The target is an EthD domain-containing protein from Pseudomonadota, possibly a single domain of it. The binding site covers part of its beta sheet, neighbouring helix and loop residues, and its C-terminal strand.

Target sequence: MYFIVSYRRAPGMRFDSRYYVEQHIPLVEKTWKPFGLDYIDAFFPSREDSDVIVVAMCRFKDRAALDAALAAEETAIIMADIEKYTDGEPDRHVTEVFQLSR

Starting minibinder, 93 residues: MRVKLNFIIVSEKGFEVKDKVEEVFLELAEKEILEVYEIARRIEEKLGEGFEVFIPYRQEAENKKNLLVLNEEEGILVEVKAEFRPPSEEENQ

Modelled complex:
Amino acid sequence: MYFIVSYRRAPGMRFDSRYYVEQHIPLVEKTWKPFGLDYIDAFFPSREDSDVIVVAMCRFKDRAALDAALAAEETAIIMADIEKYTDGEPDRHVTEVFQLSR
Amino acid sequence: MRVKLNFIIVSEKGFEVKDKVEEVFLELAEKEILEVYEIARRIEEKLGEGFEVFIPYRQEAENKKNLLVLNEEEGILVEVKAEFRPPSEEENQ
Repeated sequence: MYFIVSYRRAPGMRFDSRYYVEQHIPLVEKTWKPFGLDYIDAFFPSREDSDVIVVAMCRFKDRAALDAALAAEETAIIMADIEKYTDGEPDRHVTEVFQLSR
Repeated sequence: MRVKLNFIIVSEKGFEVKDKVEEVFLELAEKEILEVYEIARRIEEKLGEGFEVFIPYRQEAENKKNLLVLNEEEGILVEVKAEFRPPSEEENQ
């Protein structure tokens, strides 16, 4: 089960990418690990002209784990940290995935 | 070189993307191209308009590439993890 967070560029929007990957992402990992977060990765565009700043991929073991993490009191710590790196609004998505190996 | 691929496909539309990405990685292994930005460029060229490739903040290893392929209009999100390996050889040389 994936929880996907992305940020899109907007005029005048502040986004501190260094803080995001060095401080915010580790905070999310630490806070949600007890709720069945398997991993979190941040992906940045390969092109400089992209309208997207970053896509974060959070993998939870199942839907129940994701729902518990989103509802947890501890999640307020994550939400309070957002203003430290951005004044923008994320897009958030919850989705199932198909996993294939070769 | 050989390449091992693991795909995480978010929507069923992503299965068509998987096939094209596989073709790119097979060519990359044959040509021994491991530079992640060149890999991204080739994937975008193969998939065409609307597709964008994202690179993780840190790479795990020089022979391991993790990439995210996105097309927002089509609702396509595919993560591919590639590991390049040398050709198999017998150990008794």

Every structure and binding outcome here is computed, not measured. Each candidate is compared with the template, the best design so far, and its mutations carry forward only if it becomes the new template. All mutations are in the binder.

## Candidate 1

p.Leu5Ala shortens a strand residue whose backbone hydrogen-bonds to target Arg102, while p.Leu26Glu changes a helix residue with no stable target contact. Predicted affinity is essentially unchanged. Ala5 only grazes Arg102, suggesting that this backbone bond is dispensable here.

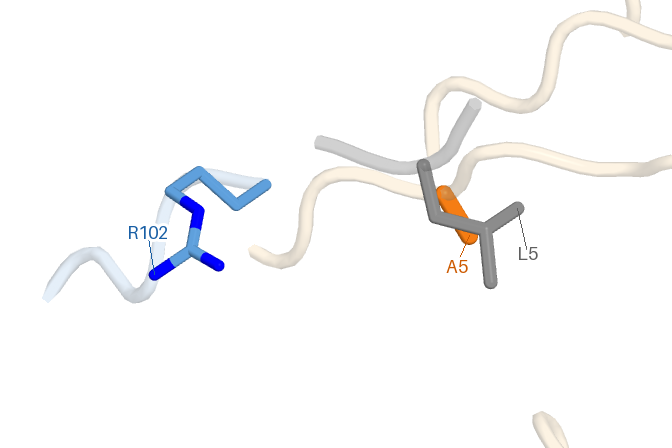
p.Leu5Ala beside target Arg102, with the old side chain gray, the new one orange and the target blue. These views use one predicted model apiece and draw its polar contacts as dashes; some don't hold up in repeat predictions, and the text doesn't count them.

## Candidate 2

p.Glu12Arg alters a helix residue resting on target Phe98. p.Glu79Ile replaces a strand residue that hydrogen-bonds to target Tyr39 and touches Phe43, close to Asp41. The candidate is predicted to bind better and becomes the template. Arg12 still meets Phe98, and Ile79 lightly contacts target Tyr2 and Met57. Removing charge repulsion with Asp41 plausibly outweighs the lost hydrogen bond.

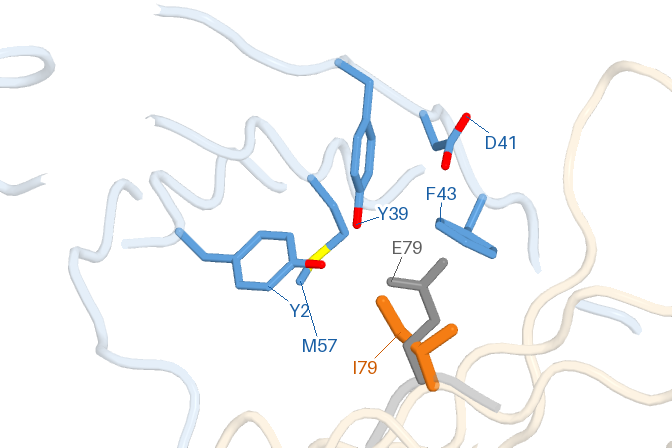
p.Glu79Ile among target Tyr2, Tyr39, Asp41, Phe43 and Met57.

## Candidate 3

p.Phe15Ile changes a helix contact with target Phe98, and p.Ile55Trp enlarges a strand residue that pairs with target Phe44 and touches Ser46. Predicted affinity falls sharply. Trp55 keeps those contacts, but Ile15 has no lasting partner. Lost aromatic packing or tryptophan's bulk could be responsible.

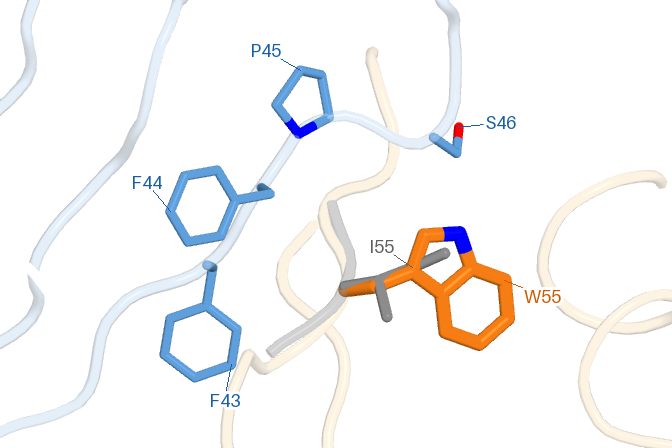
p.Ile55Trp alongside target Phe43 through Ser46.

## Candidate 4

p.Arg12Glu restores the starting residue at a position lying against target Phe98. Predicted affinity rises, making this the template. Glu12 touches the same ring, so local contacts do not explain the gain, although binder Arg58 now forms a salt bridge with target Glu22. Only Ile79 differs from the start, so it accounts for the net improvement so far.

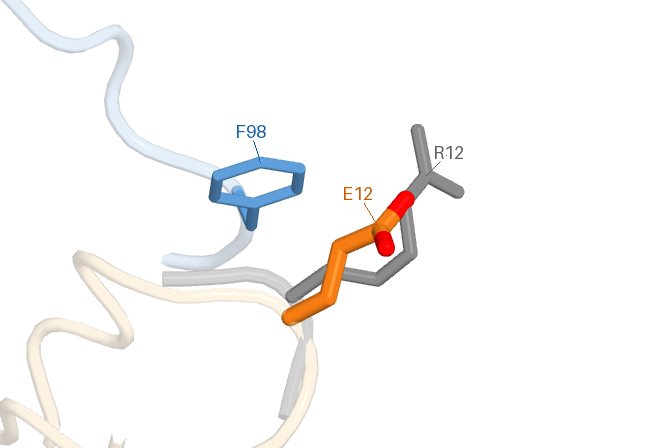
p.Arg12Glu next to target Phe98.

## Candidate 5

p.Ser11Met lengthens a loop residue that skims target Phe98. This version is predicted to bind worse. Met11 only brushes target Thr95, and binder Arg58 loses its salt bridge. The larger hydrophobic side chain probably finds no pocket to fill.

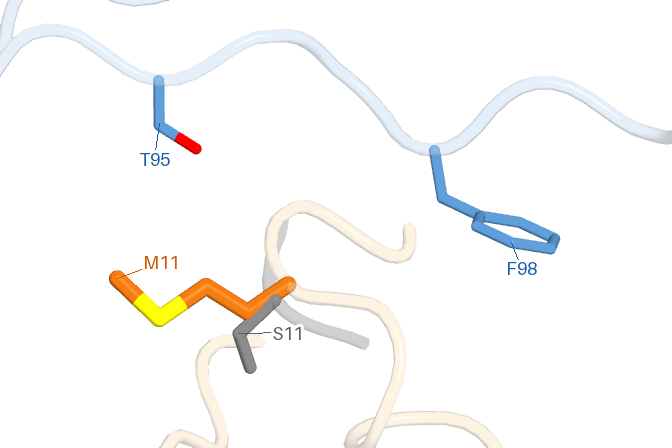
p.Ser11Met with target Thr95 and Phe98.

## Candidate 6

p.Lys18Ala trims a helix residue with no consistent contact in the template. p.Pro56Asn replaces a strand residue loosely touching target Ala42, Phe43 and Phe44. The pair is predicted to bind better, and both enter the template.

Asn56 hydrogen-bonds to target Asp41 and rests on Phe43, while Ala18 just reaches target Leu100. The binder's first strand also regains hydrogen bonds to target Leu100 through Arg102. Asparagine likely suits a strand beside an acid better than proline, which cannot donate hydrogen bonds, but neither mutation is tested alone.

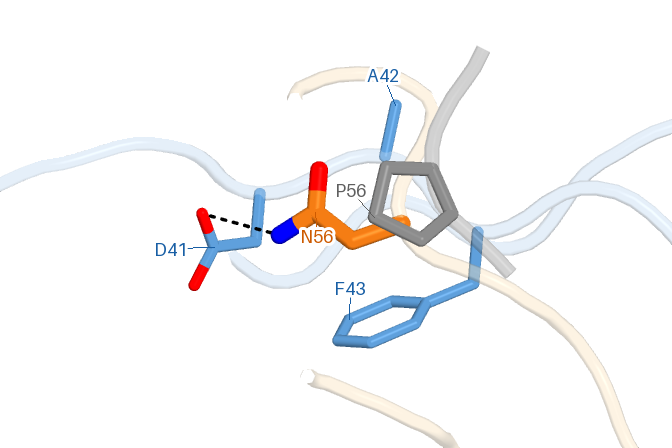
p.Pro56Asn near target Asp41, Ala42 and Phe43.

## Candidate 7

p.Leu5Tyr changes a residue that both backbone-pairs with and leans on target Arg102. p.Glu72Trp replaces a loop residue salt-bridged to target Arg8. Predicted affinity falls. Tyr5 contacts Arg102 without the backbone bond, and Trp72 lies against target Val52. That hydrophobic contact may not repay the lost polar interactions.

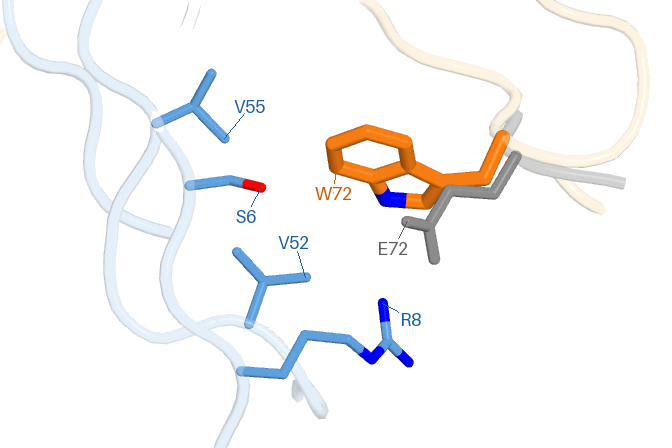
p.Glu72Trp with target Ser6, Arg8, Val52 and Val55.

## Candidate 8

p.Asn6Asp puts a charge on a strand residue hydrogen-bonded to target Ser101. Predicted affinity holds about level. Asp6 keeps the bond, so either short polar side chain seems adequate.

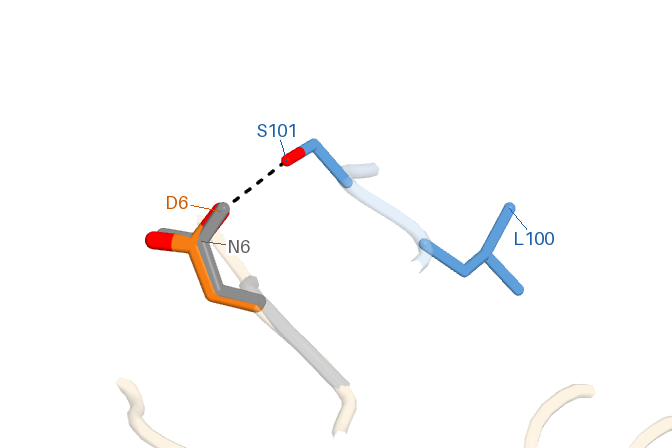
p.Asn6Asp beside target Leu100 and Ser101.

## Candidate 9

p.Ile8Leu reshapes a strand contact with target Tyr2 and Val97, and p.Ala18Gln extends a residue grazing target Leu100. The result is predicted to bind worse. Leu8 adds target Gln99 to its partners and Gln18 skims Leu100 and Arg102, but binder Phe7 loses its packing against Leu100. Leucine's weaker preference for strands may contribute.

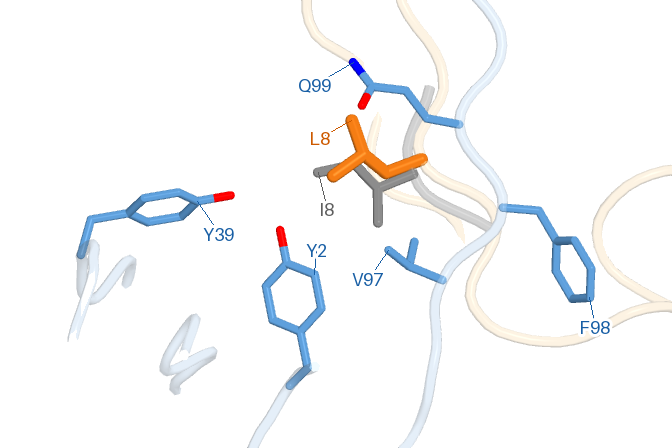
p.Ile8Leu among target Tyr2, Val97 and Gln99.

## Candidate 10

p.Lys4Asp reverses the charge of a strand residue in faint contact with target Arg102, while p.Val10Tyr enlarges a loop residue against target Thr95. Together they make predicted affinity fall. Both keep their partners, leaving the loss unexplained.

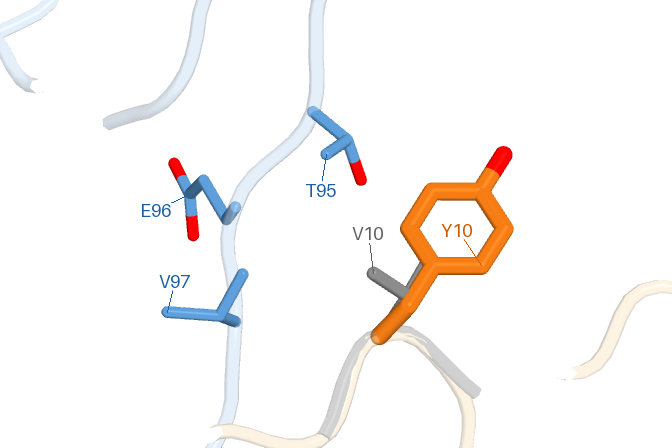
p.Val10Tyr near target Thr95, Glu96 and Val97.

## Candidate 11

p.Tyr37Leu alters a helix contact with target Ser46. p.Glu52Asp shortens a strand residue that salt-bridges to target Arg47 and hydrogen-bonds to Ser50. The candidate is predicted to bind about as well as the template. Leu37 hardly reaches Ser46 and Asp52 disengages, suggesting that these contacts contribute little.

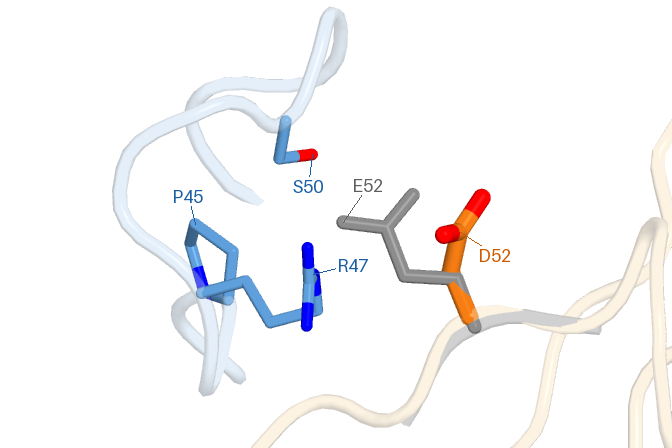
p.Glu52Asp with target Pro45, Arg47 and Ser50.

## Candidate 12

p.Leu68Asn and p.Ile79Leu change two strand residues that sit on target Phe43 and Met57, with binder Leu68 also reaching target Val55. Predicted affinity falls steeply. Leu79 retains both partners, whereas Asn68 keeps only Phe43. A polar amide on this hydrophobic patch is the likelier cause, though the two effects are not separated.

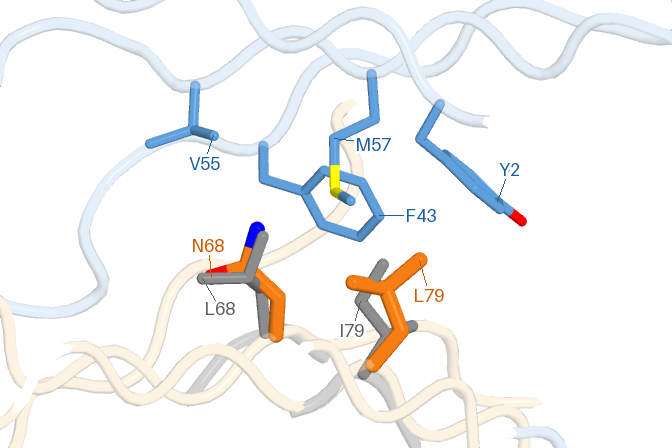
p.Leu68Asn and p.Ile79Leu with target Tyr2, Phe43, Val55 and Met57.

## Candidate 13

p.Glu12Phe replaces a contact with target Phe98, and p.Ile79Val shrinks the residue on target Phe43 and Met57. This combination is predicted to bind much worse. Phe12 shifts to target Thr95, Val79 trades Phe43 for target Tyr2, and binder Ile9 stops packing against Phe98. Poorer coverage of both target rings could explain it.

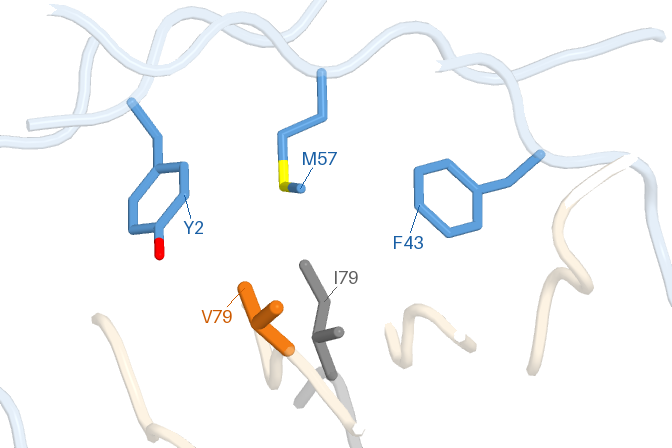
p.Ile79Val among target Tyr2, Phe43 and Met57.

## Candidate 14

p.Phe7Ala removes a first-strand ring lying across target Leu100 and Arg102, while p.Glu52His replaces the partner of target Arg47 and Ser50. Predicted affinity falls. Ala7 keeps only its backbone bond to Leu100, binder Phe15 loses contact with that leucine, and His52 scarcely meets Arg47. Since candidate 11 tolerates losing the Glu52 contacts, the missing ring is the stronger suspect.

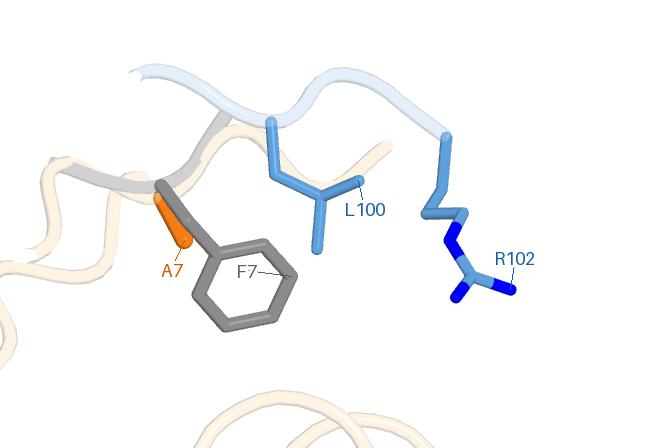
p.Phe7Ala beside target Leu100 and Arg102.

## Candidate 15

p.Glu22Leu neutralizes a helix residue salt-bridged to target Arg102. p.Ile55Val shortens the residue that pairs with target Phe44 and touches Ser46. The design is predicted to bind worse. Leu22 still touches Arg102 without the salt bridge, and Val55 keeps only its backbone pairing. Either loss could matter.

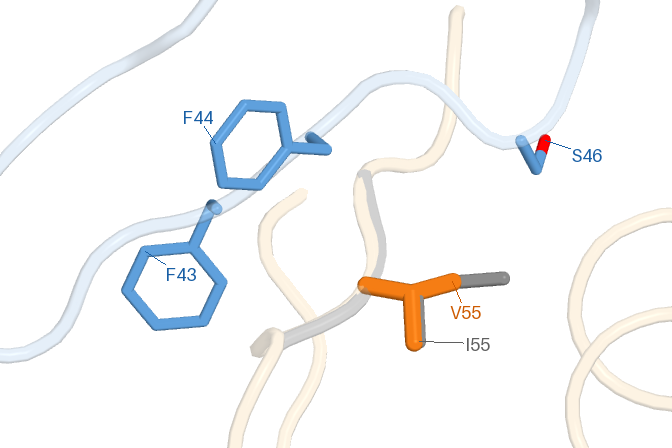
p.Ile55Val near target Phe43, Phe44 and Ser46.

## Candidate 16

p.Leu5Ile moves the branch point of a residue that pairs with and leans on target Arg102. There is little change in predicted affinity, and the template stays. Ile5 keeps just the backbone bond, so the side-chain contact appears to be minor.

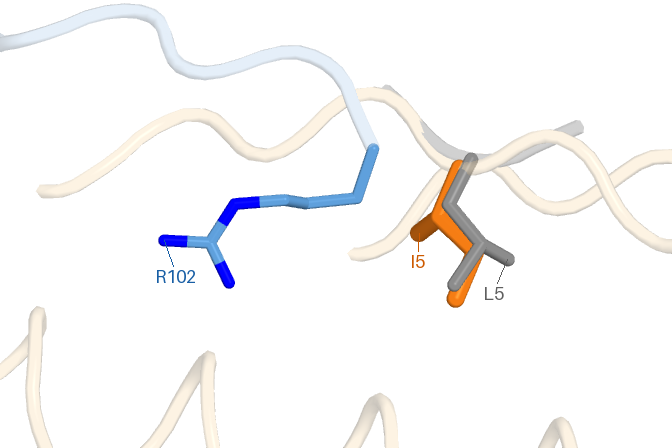
p.Leu5Ile next to target Arg102.

## The best design and what the predictions favor

Candidate 6 is the best overall. It carries p.Lys18Ala, p.Pro56Asn and p.Glu79Ile, has a confidently modelled interface, and is predicted to bind much better than the start.

Final sequence: MRVKLNFIIVSEKGFEVADKVEEVFLELAEKEILEVYEIARRIEEKLGEGFEVFINYRQEAENKKNLLVLNEEEGILVIVKAEFRPPSEEENQ

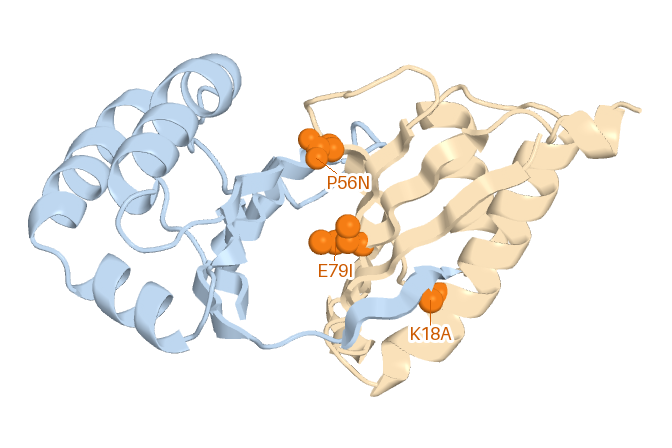
The final complex, with the target pale blue, the binder pale orange and side chains that differ from the start as orange spheres.

The predictions favor a binder that pairs backbones with two target strands. Binder residues 5, 7 and 9 follow target Arg102, Leu100 and Phe98, while residues 53, 55 and 57 follow target Ser46, Phe44 and Ala42.

Around that framework, they favor hydrophobic side chains of matching size: binder Leu68 and Ile79 over target Phe43 and Met57, and the rings of binder Phe7 and Phe15 along the target's C-terminal strand. The favored design also supplies polar partners, with binder Asn56, Glu72 and Glu22 meeting target Asp41, Arg8 and Arg102 respectively. Most of these preferences are inferred from paired mutations. Binder positions 5, 6, 37 and 52 tolerate some substitution.

The predictions most directly disfavor glutamate at binder position 79 beside target Asp41, arginine at 12 and methionine at 11. More tentatively, they argue against a polar residue at 68, stripping the rings from 7 or 15, and swapping the acids at 22 or 72 for hydrophobic side chains.